# Refining a minibinder against a chemotaxis protein

A lone phenylalanine is the only aromatic residue in a largely helical site on a chemotaxis protein from Alphaproteobacteria, the target of this 92-residue minibinder. All structures and binding outcomes here are computed rather than measured.

Target sequence: MDTNSSKPLDTVYANSAREMRQLQSQIQQLEDTVLTIVERRTPPTSAEIRELQDFDLISQTLGGLSTFFDKLREQVGTQDCTDINQATESVTLQKLRDRLREKQELFEL

Starting binder sequence: SPEEHKEAIERILEILSEEGGSDEDVLKKIEALLSLYEMVEPMNPEVRERRKKLYEKVAAKLEELIKESSDPEFVAKAKDVLKKLKEKIAKI

A model of the two together, with the target as the first chain:
């Protein structure tokens, strides 16, 4: 017998795992760019500089995920169910907030 | 704070955009690139291992610069950066 609390937890795990994979991919690309720059004597290209600007977005996304999990942790002590909309209210990066709120498709029974 | 973080990133990107190919310019850019990674904590063991490999390659580049330089002031600065970097590698 399922409860309503298991469906929000599936969304939390799925959306958070996706955000972590996206961050990992972005960090790997930045690592490759940094290694190329370090091994070369010439300045970074304009394209490399634009890629490095993603460090700010990565930092904001990590901070947003940290805030999200802090709010979820508070709910364990105060609520019977997980509330994703409430837990994302303090995430200031709107695109991250929207992605964390994405619902999984439900199958009719 | 998010604003202090953004300002720090902007200053680092300005350093990276400066012209110059001298040994001192390269060292300054290495320090700037390492500062970017200090702002982002590794998320998991795989990212931590990639960061360690990145730091090891930067350390090898610093060792090359030290070996090829005849400037005692540059060598002292580069050795200090290398020492701090090796301490970070040991802690990973």
């Amino acid at each position: 017998m399922d409860t309503n609390s298991s469906k929000p937890l599936d969304t939390v795990y799925a959306n958070s795992a996706r955000e972590m994979r996206q961050l990992q991919s972005q960090i790997q690309q930045l690592e490759d760019t940094v290694l190329t720059i370090v091994e070369r004597r010439t300045p970074p290209t304009s394209a490399e500089i634009r890629e490095l600007q993603d460090f700010d977005l990565i930092s904001q996304t990590l901070g947003g995920l940290s805030t999200f999990f802090d709010k979820l942790r508070e709910q364990v002590g105060t609520q019977d169910c997980t509330d994703i909309n409430q837990a994302t209210e303090s995430v200031t990066l709107q695109k991250l907030r929207d992605r964390l709120r994405e619902k999984q498709e439900l199958f009719e029974l | 704070s998010p604003e202090e973080h953004k300002e720090a990133i902007e200053r680092i990107l300005e350093i990276l955009s400066e012209e110059g190919g001298s040994d001192e310019d390269v060292l300054k850019k290495i320090e700037a690139l390492l500062s970017l990674y200090e702002m982002v904590e590794p998320m998991n063991p795989e990212v931590r291992e990639r960061r360690k490999k990145l730091y090891e390659k930067v350390a090898a580049k610093l060792e090359e610069l030290i070996k090829e330089s005849s400037d005692p002031e540059f060598v002292a600065k580069a050795k200090d950066v290398l020492k701090k970097l090796k301490e970070k590698i040991a802690k990973i």

Each design changes the binder and is compared with the working design, the best one up to that point.

## 1. H5I/K6M

With H5I/K6M in helix 1, the design is expected to be a weaker binder than the start. Two polar side chains become hydrophobic, but neither version can be placed reliably on the target, so contacts cannot explain the decline. The starting sequence remains the working design.

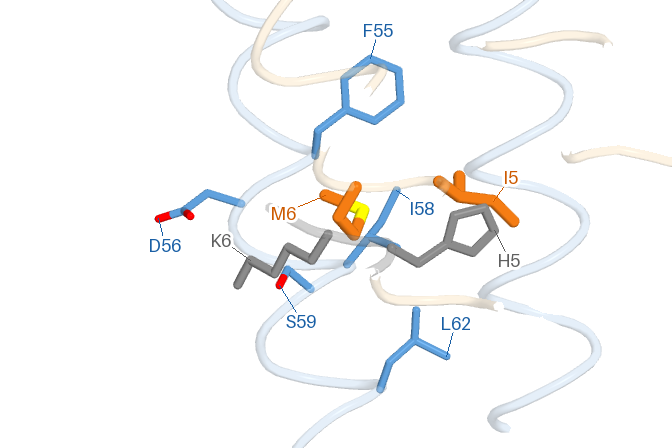
H5I/K6M near target F55, D56 and S59, with the old binder laid onto the new pose (old side chains gray, new ones orange, target residues blue). In every panel, a dashed line is a polar contact in that particular model; only those that persist from model to model count as bonds in the text.

## 2. R50V

R50V, in helix 3, is expected to give a weaker binder and is dropped. A long, positive side chain gives way to a short, branched one less suited to helices. With no dependable pose before or after, the cause is uncertain.

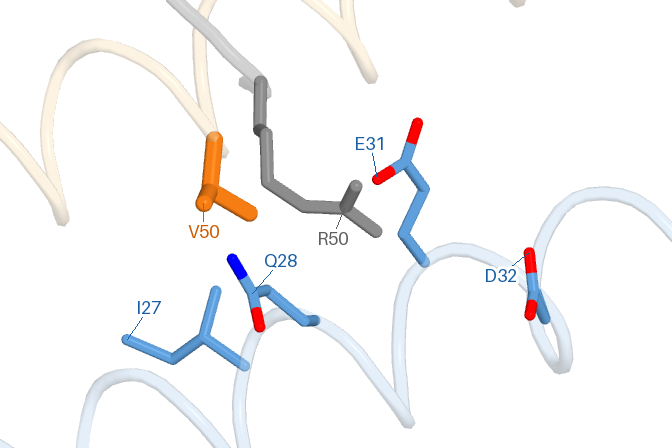
R50V beside target I27, Q28, E31 and D32.

## 3. L16R/Y37D

The L16R/Y37D design is expected to be a weaker binder and is set aside. Charges replace a leucine in helix 1 and a tyrosine in helix 2, which might disturb the binder's own packing. Neither version docks convincingly, and the two effects cannot be separated.

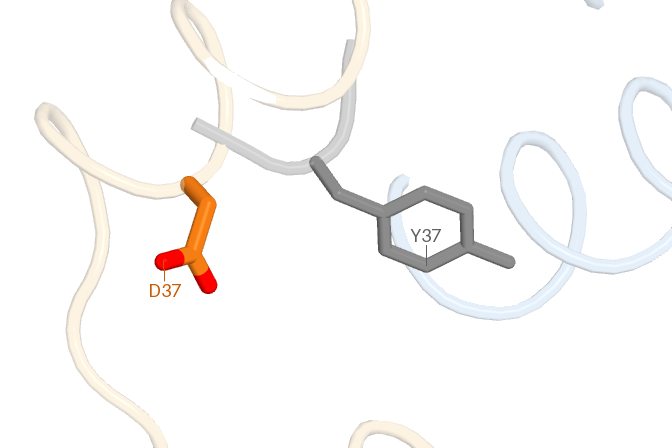
Y37D, with the old binder laid onto the new pose and no target residue close enough to draw.

## 4. G21E

G21E is expected to make a far stronger binder, and it enters the working design. The complex now has a well-defined pose, in which this binder loop residue forms a backbone hydrogen bond to target R41 and rests against R41 and T42.

Glutamate is less flexible than glycine and complements arginine's charge, so it may help the loop settle. No salt bridge appears, however, and a backbone bond does not require glutamate.

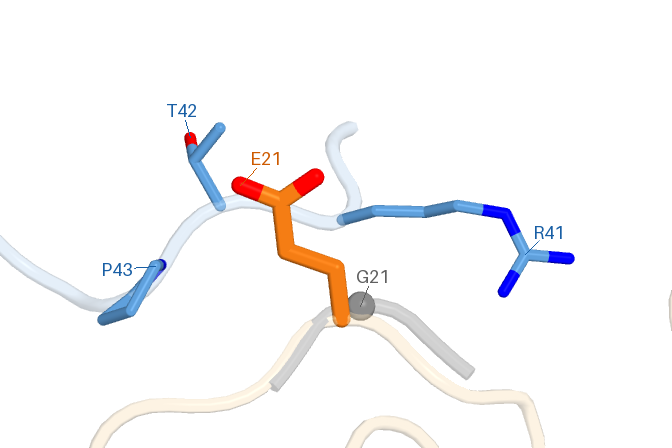
G21E beside target R41, T42 and P43.

## 5. L13S

After L13S, the design is expected to be a far weaker binder, so leucine stays. From helix 1, it lies against target L52 and Q53, whereas serine leaves the binder without a reliable placement. A small, polar side chain probably cannot cover this partly hydrophobic patch.

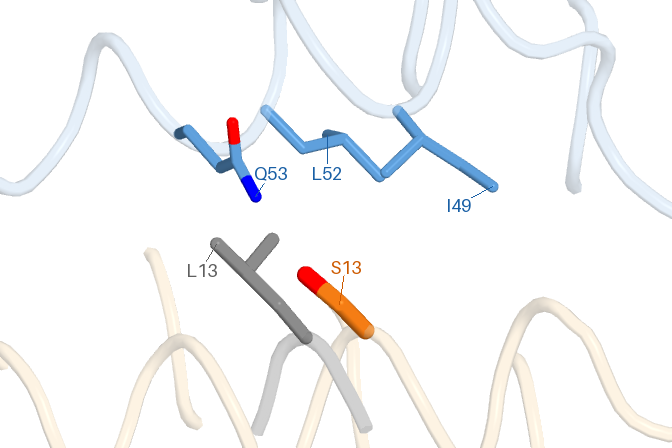
L13S near target I49, L52 and Q53.

## 6. V40I

V40I is expected to leave binding about the same and is not adopted. In its binder loop, valine touches target I58 and S59, while isoleucine touches F55 and I58. The extra carbon seems to shift the hydrophobic contact without improving it.

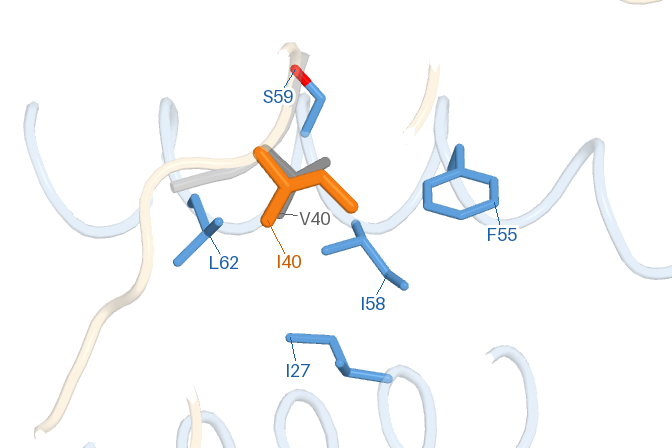
V40I among target I27, F55, I58, S59 and L62.

## 7. L16F

A far weaker binder is expected from L16F, in helix 1. Leucine only grazes target P44, I49 and L52, yet phenylalanine makes the pose uncertain. Light contact need not mean spare room: the rigid ring may crowd the interface or the binder's own helices. Leucine is retained.

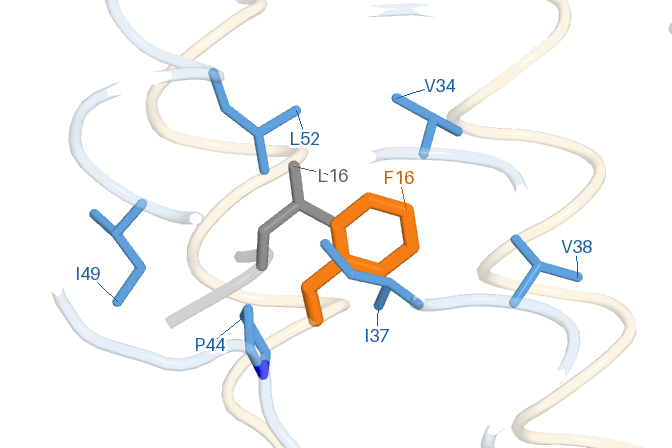
L16F with target V34, I37, V38, P44, I49 and L52.

## 8. M43F/K61R

The M43F/K61R design is expected to be a stronger binder, and both changes carry forward. Binder loop residue M43 contacts target L23, I27 and L62; phenylalanine keeps these and adds M20 and Q24. In helix 3, binder K61 touches target V38, while arginine also hydrogen-bonds to that residue's backbone and reaches E39.

Elsewhere, binder E46 gains contact with target Q24, and binder R50 with target E31. The ring plausibly covers the hydrophobic patch more fully, and arginine offers more hydrogen-bond donors, but neither change can be credited alone.

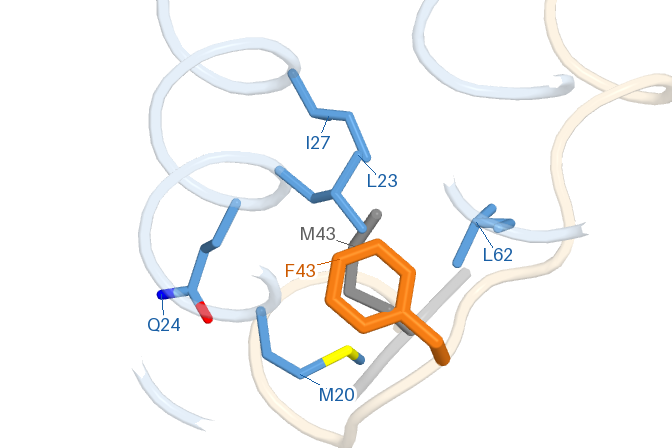
M43F among target M20, L23, Q24, I27 and L62.

## 9. F43Q

F43Q is expected to produce a far weaker binder and is rejected. Phenylalanine spans target M20, L23, Q24, I27 and L62, while glutamine yields no trustworthy pose. Since methionine also sits against this patch, the likely requirement is a sizeable hydrophobic side chain, for which a polar amide is a poor substitute.

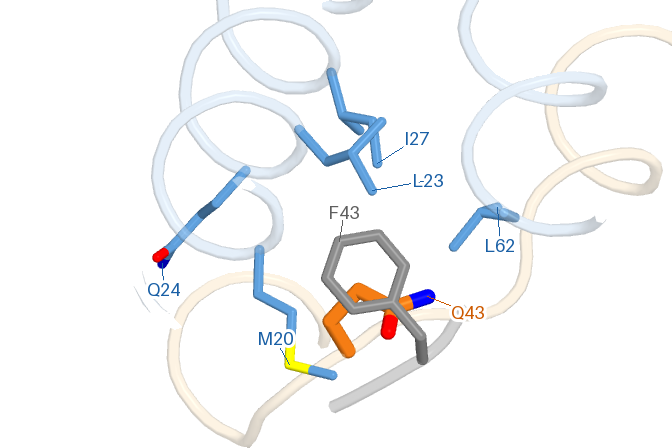
F43Q with target M20, L23, Q24, I27 and L62.

## 10. R50E

With R50E, the design is expected to be a far weaker binder. The binder's arginine lies against target Q28 and E31 and forms a salt bridge with E31. Glutamate would put like charges together, which may explain why the pose becomes unreliable. The earlier decline with valine also fits a preference for positive charge, and arginine stays.

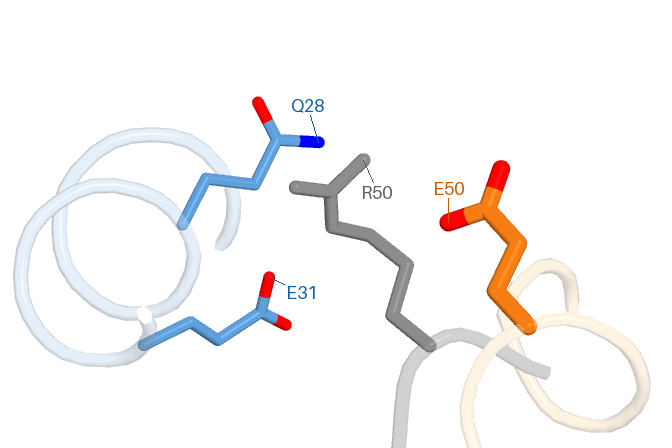
R50E near target Q28 and E31, with the variant laid onto the working design's pose.

## 11. K57Y

K57Y, in helix 3, is expected to give a far weaker binder and is discarded. Lysine touches target L35, and tyrosine extends that contact to V38 and E39. Meanwhile, binder K29 loses contact with target P43, and binder R61 with target E39. The bulky ring may displace useful interactions, so more contacts at one position need not improve the whole interface.

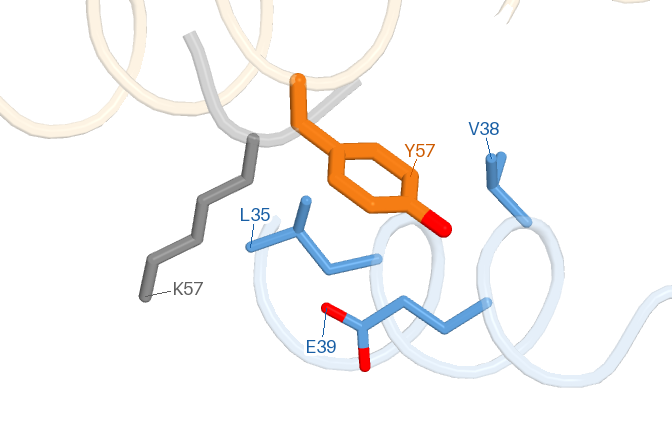
K57Y beside target L35, V38 and E39.

## 12. L33I

The L33I design is expected to be a comparable binder, and leucine is kept. Both side chains reach from helix 2 to target V34 and I37. Isoleucine adds target V38, as does binder I30, but binder F43 loses target I27. The gains and the loss appear to cancel.

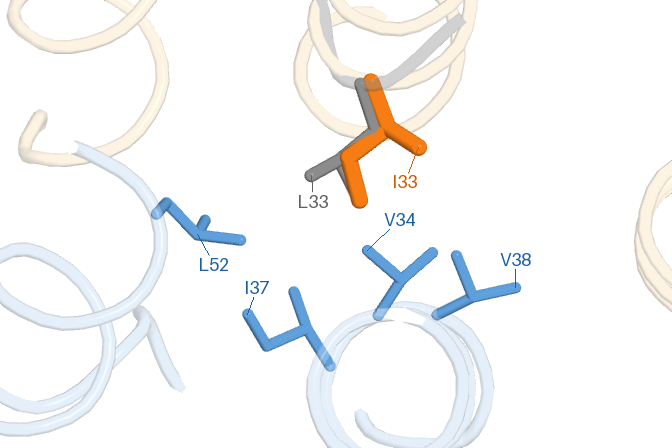
L33I among target V34, I37, V38 and L52.

## 13. Y37L

A stronger binder is expected from Y37L, which joins the working design. This helix 2 position contacts target V34 and F55 both before and after, so its own partners do not explain the gain.

Binder K29, however, now touches target I37 and hydrogen-bonds to the backbones of I37 and R40, while leaving P43. Binder E46 and R50 lose packing against target Q24 and E31, respectively. The smaller leucine may let helix 2 settle into a position that favors the new hydrogen bonds.

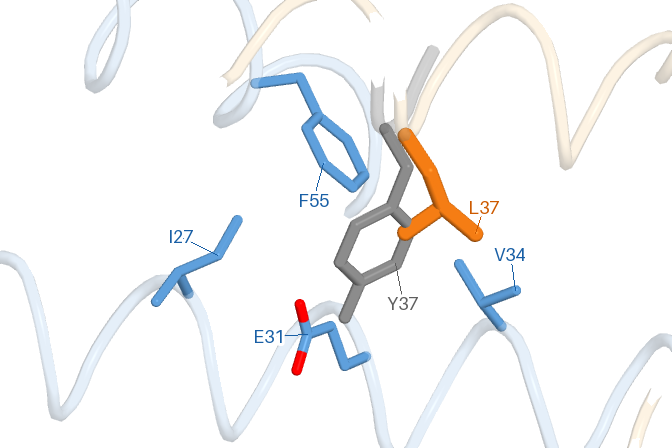
Y37L near target I27, E31, V34 and F55.

## 14. L36N/R51K

Together, L36N/R51K are expected to make a far weaker binder, and neither is kept. Binder L36, in helix 2, lies against target L52 and F55, and binder R51, in helix 3, forms a salt bridge with target E31. The variant cannot be placed with confidence. A polar amide on a hydrophobic surface, lysine's shorter reach, or both could be responsible.

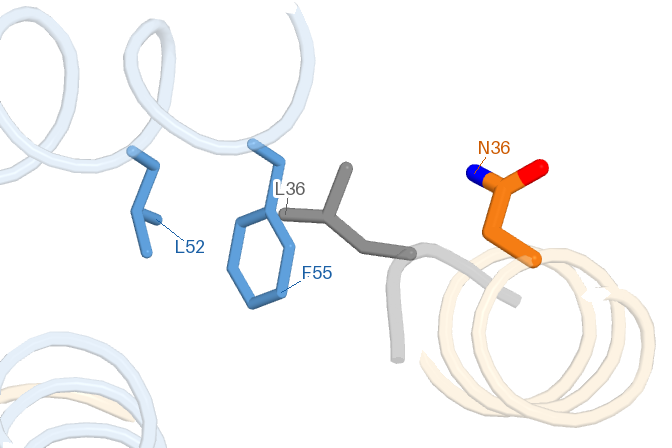
L36N near target L52 and F55, with the variant laid onto the working design's pose.

## 15. L36A

With L36A, the design is expected to bind about as well, so the working design stands. Alanine keeps target F55 but loses L52. Binder L37 also loses target V34, and binder R50 its salt bridge with target D32.

Leucine's bulk thus seems dispensable here. The decline in design 14 more likely reflects asparagine's polarity or poor fit in a helix, the R51K change, or their combination.

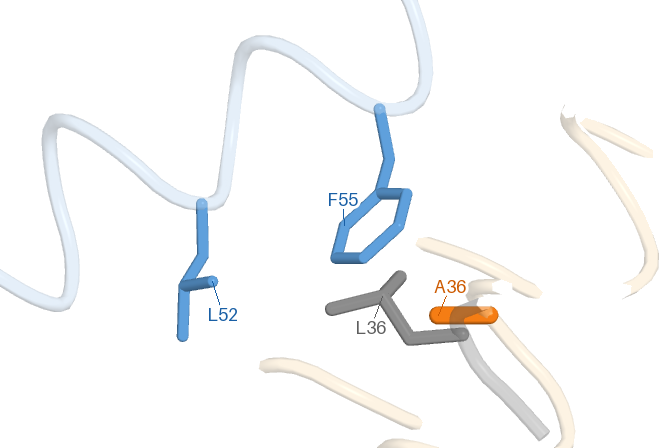
L36A beside target L52 and F55.

## 16. E19G/E21G

E19G/E21G is expected to give a binder of similar strength and is not carried forward. Binder loop position 19 only brushes target P43 either way. At position 21, glycine gives up packing against target R41 and T42 but preserves the backbone hydrogen bond to R41.

Undoing G21E therefore costs little here, despite its large earlier benefit. The changes adopted since may now hold the pose, or E19G may compensate. A change's value can depend on the sequence around it.

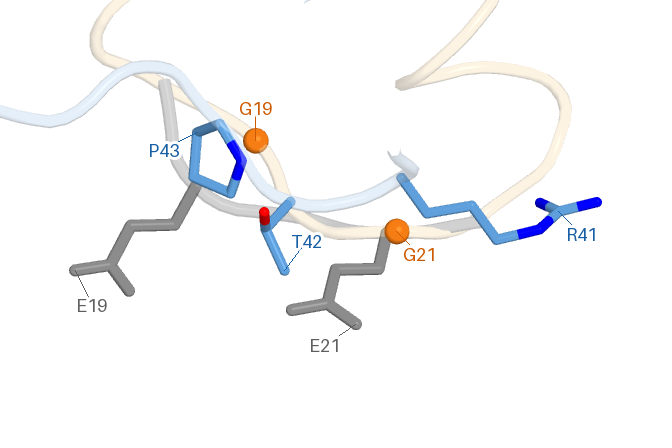
E19G/E21G near target R41, T42 and P43.

## The resulting binder

Design 13 is the best overall, carrying G21E/Y37L/M43F/K61R. It has a confidently predicted interface and is expected to be a far stronger binder than the start.

Final binder sequence: SPEEHKEAIERILEILSEEGESDEDVLKKIEALLSLLEMVEPFNPEVRERRKKLYEKVAARLEELIKESSDPEFVAKAKDVLKKLKEKIAKI

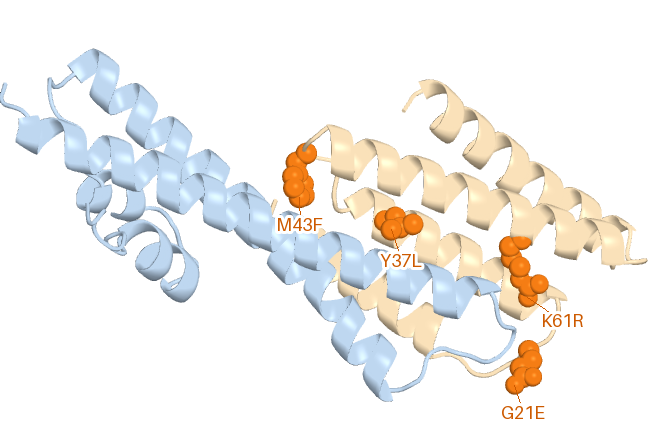
The final complex, with the target pale blue, the binder pale orange and side chains that differ from the start as orange spheres.

## What this target wants

The predictions favor hydrophobic side chains along the target's helices. Binder F43 covers the patch around target L23, I27 and L62, and binder L13 meets target L52. Near target V34 and F55, aliphatic residues suit binder positions 33, 36, 37 and 40. Leucine is preferred to tyrosine at 37, while 33 and 40 tolerate isoleucine and 36 tolerates alanine.

Around this core, the favored design places binder R50 and R51 by acidic target E31, with the clearer evidence for R50. Binder K29 and R61 donate hydrogen bonds to the target backbone, and the backbone at binder position 21 bonds to target R41, whether the residue is glutamate or glycine.

The predictions argue against polar replacements at binder positions 13 and 43, loss of positive charge at 50, aromatic bulk at 16 and 57, and the L36N/R51K pair.